Researcher: The target is a DUF5659 domain-containing protein from Hymenobacter: MSAFYQPTAELLLALGFTRFASPPRQARFSRPSACGLETIVLYDDGELTLLENVDSQLLYSFQGRLASEAEFRVLLRQVNWAAEG

The starting antibody Fv, numbered sequentially along each chain, is: VH: DVQLQESGPSLVKPSQTLSLTCSVTGDSISGKFWSWIRKFPGNRLEYMGYVYDEETTFYNPSLKSRISITRDTSKNQYYLDLNSVTTEDTATYYCANSSLEYWGQGTLVTVSA VL: DIVLTQSPATLSVTPGNSVSLSCRASQSVDFFLHWYQQKSHESPRLLIKYTAIRQSGIPSRFSGSGSGTDFTLSINSVETEDFGMYFCQQGLNDHLTFGGGTKLEIK

Modeller: All the structures and binding effects here are computed, and none is measured.

Researcher: The first variant pairs VH Y50R with VL D94E. What happens?

Modeller: It is predicted to bind far more weakly, so the starting design remains the template. VH Y50 in CDR-H2 grazes target P24 and R25, while VL D94 in CDR-L3 rests against P23 and forms a salt bridge with R25. Arginine might repel R25, and the longer glutamate might misplace the bridge, but the variant has no reliable pose and the changes cannot be separated.

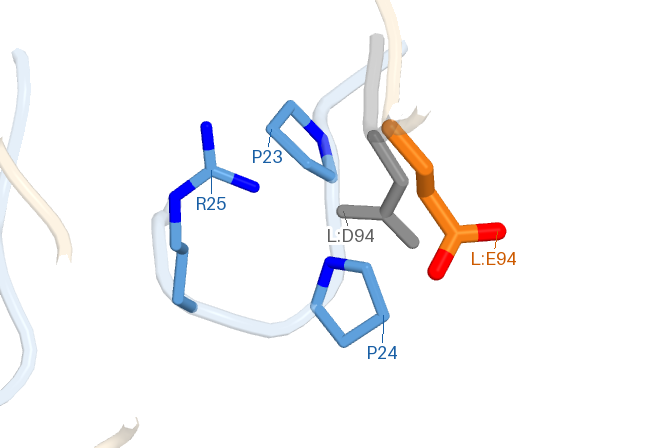
VL D94E near target P23, P24 and R25, overlaid on the earlier pose, with the old side chain gray, the new one orange and the target blue. The close-ups each come from a single predicted structure, whose polar contacts are dashed; some don't hold up in repeat predictions, and the text doesn't count them.

Researcher: What about VL D94T alone?

Modeller: That is a large predicted loss, with no dependable placement on the target. Threonine cannot keep the salt bridge to R25, which suggests that this target loop needs a negative partner.

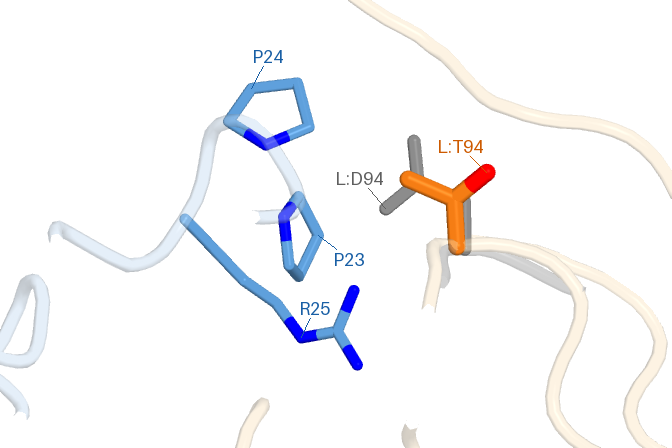
VL D94T overlaid on the earlier pose, beside target P23, P24 and R25.

Researcher: And VH F33I with VL G91I?

Modeller: By the model, this variant is far less likely to bind, and its pose is uncertain. VH F33 in CDR-H1 lies against target P24, R25 and D44, with a backbone hydrogen bond to D44. VL G91 in CDR-L3 makes a backbone hydrogen bond with R28. Losing the flat ring or crowding the glycine's space could each be responsible.

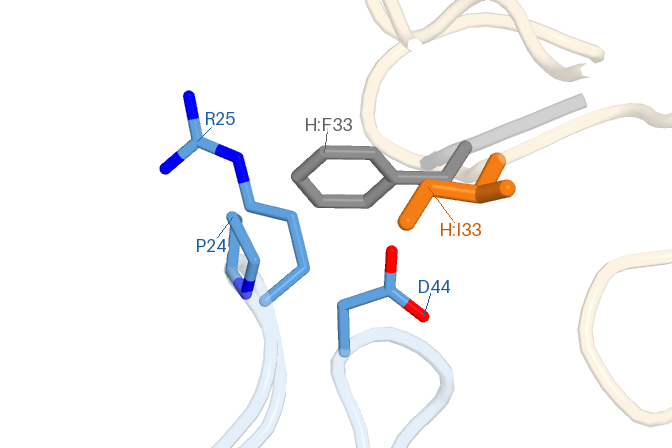
VH F33I with target P24, R25 and D44.

Researcher: How does VH K32R fare?

Modeller: It is predicted to bind more tightly and becomes the template. Like lysine, this CDR-H1 arginine leans on target D45, and VH S98 gains contact with R25. Arginine's broad, positive tip may suit the acidic D44–D45 loop, though the contacts change too little to explain the gain fully.

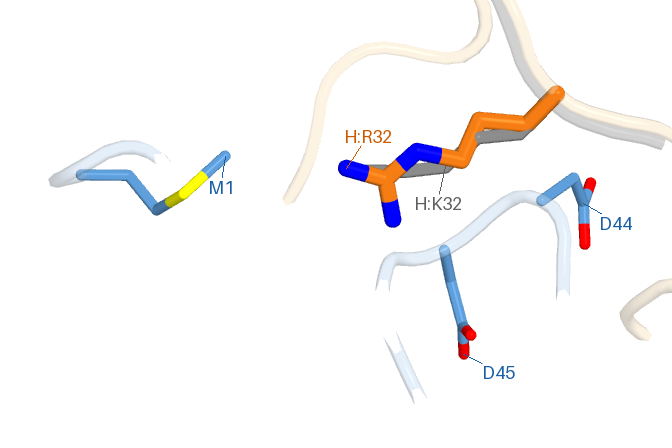
VH K32R beside target D44 and D45.

Researcher: What if VH R32Y is combined with VL G91R?

Modeller: The pair is predicted to be very harmful, and no clear pose emerges. Tyrosine removes the positive charge beside target D45, while VL R91 brings bulk and like charge to where glycine bonds with R28. Either could be the cause.

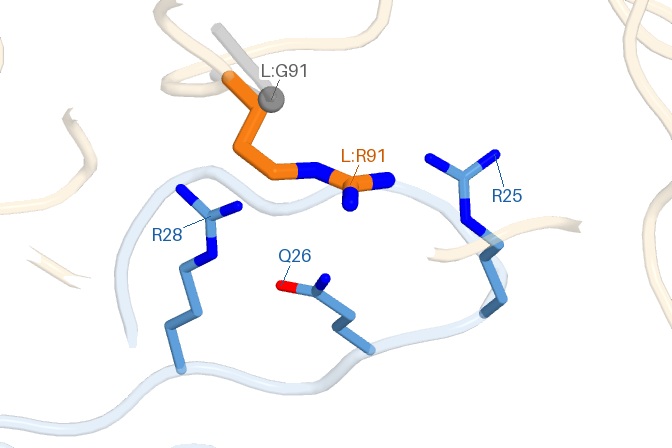
VL G91R near target R25, Q26 and R28.

Researcher: What does VL L96G do?

Modeller: It gives a predicted loss, so the template stays. This CDR-L3 leucine only brushes target R25, and glycine makes no lasting contact. VH Y47 gains a hydrogen bond to R25 and VL I53 reaches Q63, but the salt bridge from VL D94 to R25 disappears. Leucine may help by holding its loop in shape.

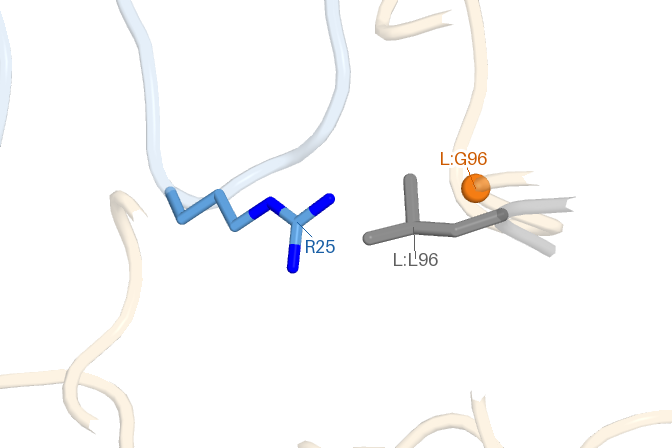
VL L96G beside target R25.

Researcher: Is VL F31L tolerated?

Modeller: It is predicted to bind much more weakly. VL F31 in CDR-L1 covers T39 and L51 on the target's strands, and with leucine the model finds no convincing pose. Both are hydrophobic, so the ring's size and flat face probably matter.

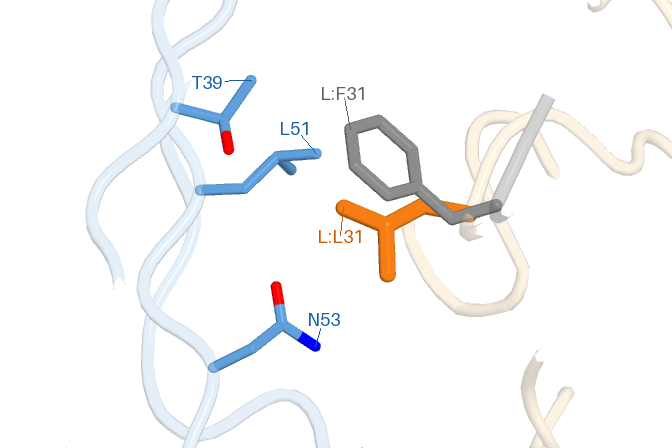
VL F31L with target T39, L51 and N53.

Researcher: Back at VH 32, what about R32H?

Modeller: The model makes it less likely to bind. Histidine still touches target D45, but VL K49 loses contact with Y43. Being shorter and mostly uncharged, histidine is probably a poorer partner for the acidic loop.

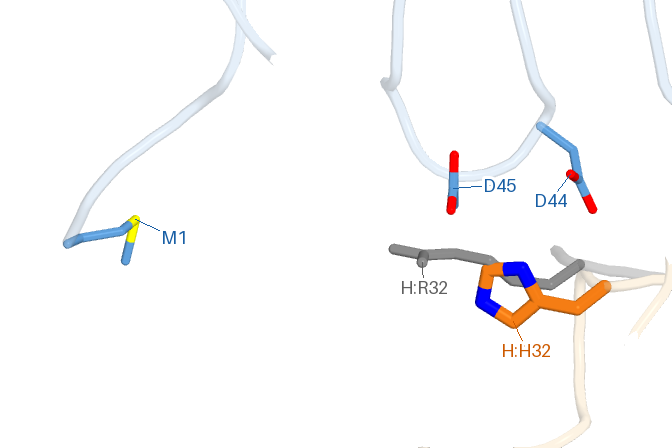
VH R32H beside target D44 and D45.

Researcher: And VH F33A by itself?

Modeller: A large predicted loss follows, with no trustworthy pose. Alanine keeps the backbone that bonds with target D44 but lacks the ring that meets P24, R25 and D44, so the side chain itself appears necessary.

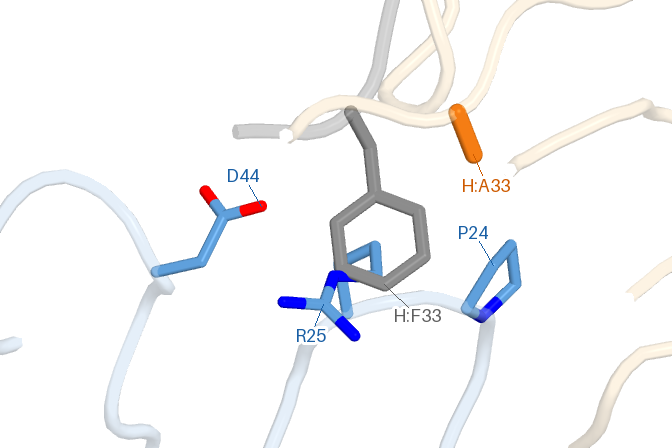
VH F33A with target P24, R25 and D44.

Researcher: How about VH R32Q with VL D94L?

Modeller: This variant is predicted to bind far more weakly, and its position on the target is unresolved. It removes both the positive charge near target D45 and the acid that pairs with R25. The earlier VL D94T result suggests that losing the acid could suffice, leaving glutamine's effect unknown.

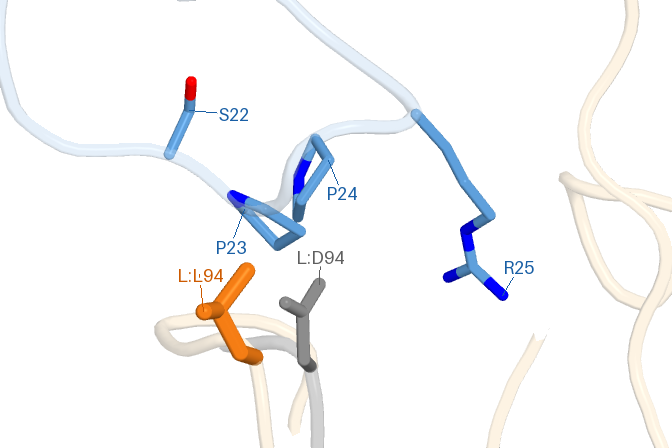
VL D94L near target P23, P24 and R25.

Researcher: What comes of VH S99F with VL F32D?

Modeller: Together they are predicted to be strongly harmful, with no settled pose. VH S99 in CDR-H3 sits against target Y43, where a ring may not fit. VL F32 in CDR-L1 lies against F20 and R28, and aspartate would give up that nonpolar surface even if it could pair with R28. Neither can be blamed alone.

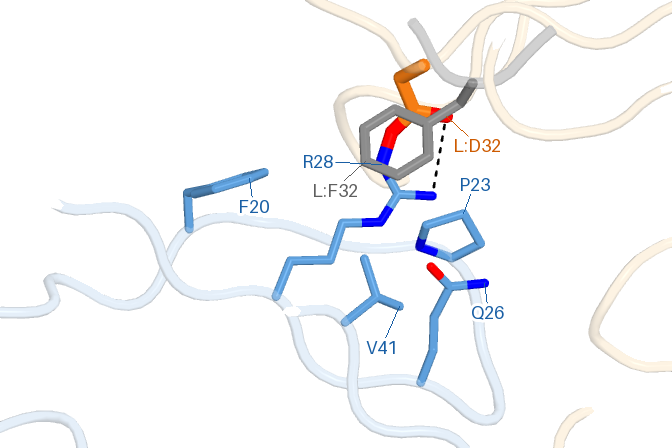
VL F32D among target F20, R28 and V41.

Researcher: And VH E101R with VL A52W?

Modeller: That is a predicted gain, and both changes enter the template. In CDR-H3, VH E101 sits near the like charge of target E47, whereas arginine forms a salt bridge with it. In CDR-L2, VL A52 touches only L58, while tryptophan spreads across L51, N53, S56 and L58. VH R32 shifts to a salt bridge and hydrogen bond with D45, and VH Y50 meets R25, though VH F33 loses its P24 contact and its bond to D44. Charge relief and wider coverage could both contribute.

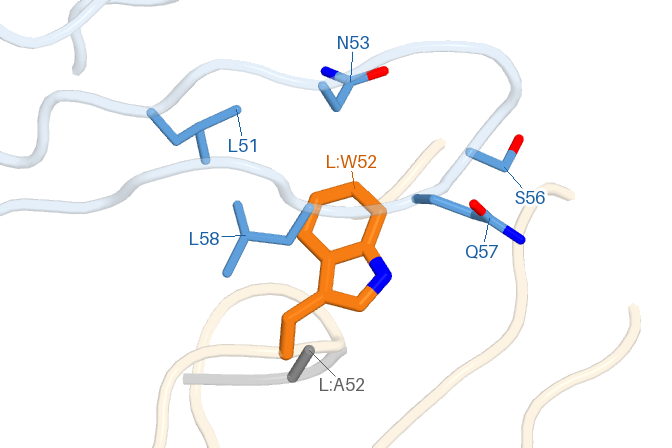
VL A52W with target L51, N53, S56 and L58.

Researcher: What about VH S98Y with VL F32S?

Modeller: Binding is far less likely by the model, which cannot place the variant reliably. In the template, VH S98 in CDR-H3 makes a backbone hydrogen bond with target R25, and VL F32 contacts F20, R28 and L42. Tyrosine may crowd the first site and serine may leave a hollow at the second, but their shares are unknown.

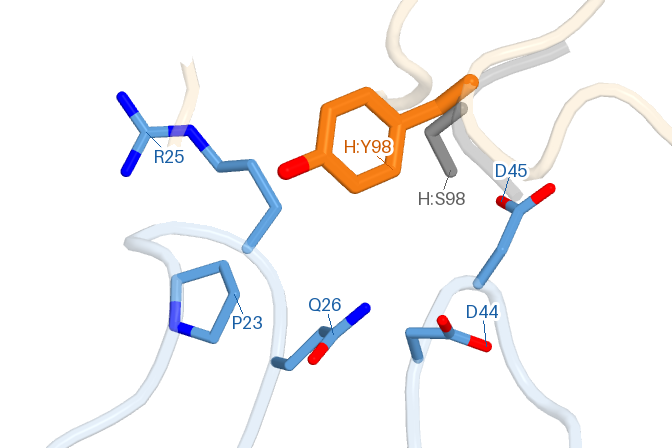
VH S98Y near target R25, D44 and D45.

Researcher: How do VL Y50Q and VL L92F fare together?

Modeller: They are predicted to be helpful, making this the new template. VL Y50 in CDR-L2 rests on target L42 and T49; glutamine keeps the T49 contact and hydrogen-bonds to Y43 and T49. VL F92 in CDR-L3 retains leucine's backbone bond to R28. VH F33 recovers its P24 contact and D44 bond, while VH R32 trades its polar bonds to D45 for simple contact and VH N97 loses its D45 bond. Glutamine's amide plausibly suits the target's hydroxyl groups, but neither change is tested alone.

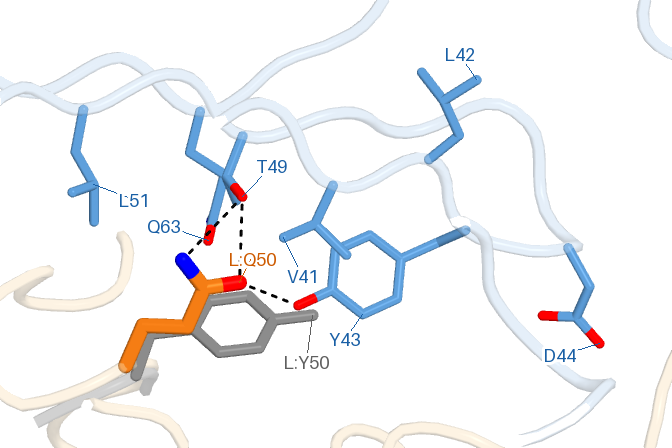
VL Y50Q with target L42, Y43 and T49.

Researcher: And VL F32A?

Modeller: It is predicted to bind much more weakly, so the template stands. The ring contacts target F20, R28 and V41, whereas alanine only skims R28. VL Q50 and I53 also lose hold of T49. New contacts from VH S98 to R25, VH R101 to E47 and VL W52 to S56 do not compensate, suggesting that the ring anchors this region.

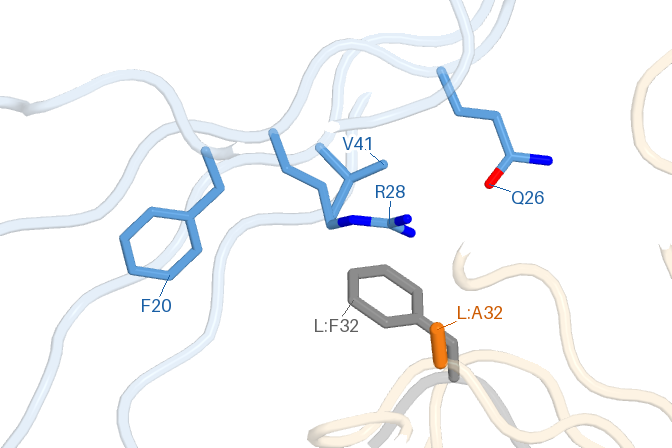
VL F32A with target F20, R28 and V41.

Researcher: Which design is best overall?

Modeller: The one carrying VH K32R and E101R with VL Y50Q, A52W and L92F. It is predicted to bind far more tightly than the start, with a confidently modelled interface: VH: DVQLQESGPSLVKPSQTLSLTCSVTGDSISGRFWSWIRKFPGNRLEYMGYVYDEETTFYNPSLKSRISITRDTSKNQYYLDLNSVTTEDTATYYCANSSLRYWGQGTLVTVSA VL: DIVLTQSPATLSVTPGNSVSLSCRASQSVDFFLHWYQQKSHESPRLLIKQTWIRQSGIPSRFSGSGSGTDFTLSINSVETEDFGMYFCQQGFNDHLTFGGGTKLEIK

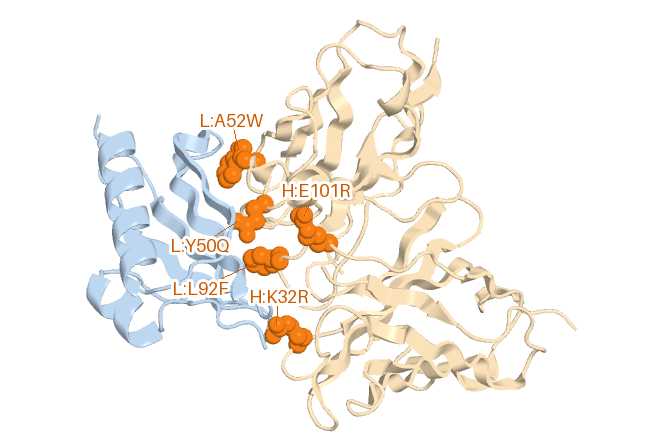
The final complex, with the target pale blue, the binder pale orange and the changed side chains as orange spheres.

Researcher: What does this target want from a binder?

Modeller: The predictions favor aromatic rings at VH 33 against target P24, R25 and D44, at VL 31 over T39 and L51, and at VL 32 against F20, R28 and V41. They also favor matched charges: aspartate at VL 94 for R25 and arginine at VH 32 beside D44 and D45.

With support only from paired changes, they favor tryptophan at VL 52 over the L51–L58 patch, glutamine at VL 50 for Y43 and T49, phenylalanine at VL 92, and arginine rather than glutamate at VH 101 near E47, although that salt bridge is absent from the final model.

They argue against shrinking the rings at VH 33, VL 31 or VL 32, neutralizing VL D94, or stripping VL L96 to glycine. Bulk at VL 91, VH 98 or VH 99 also looks risky, though it appears only alongside other changes.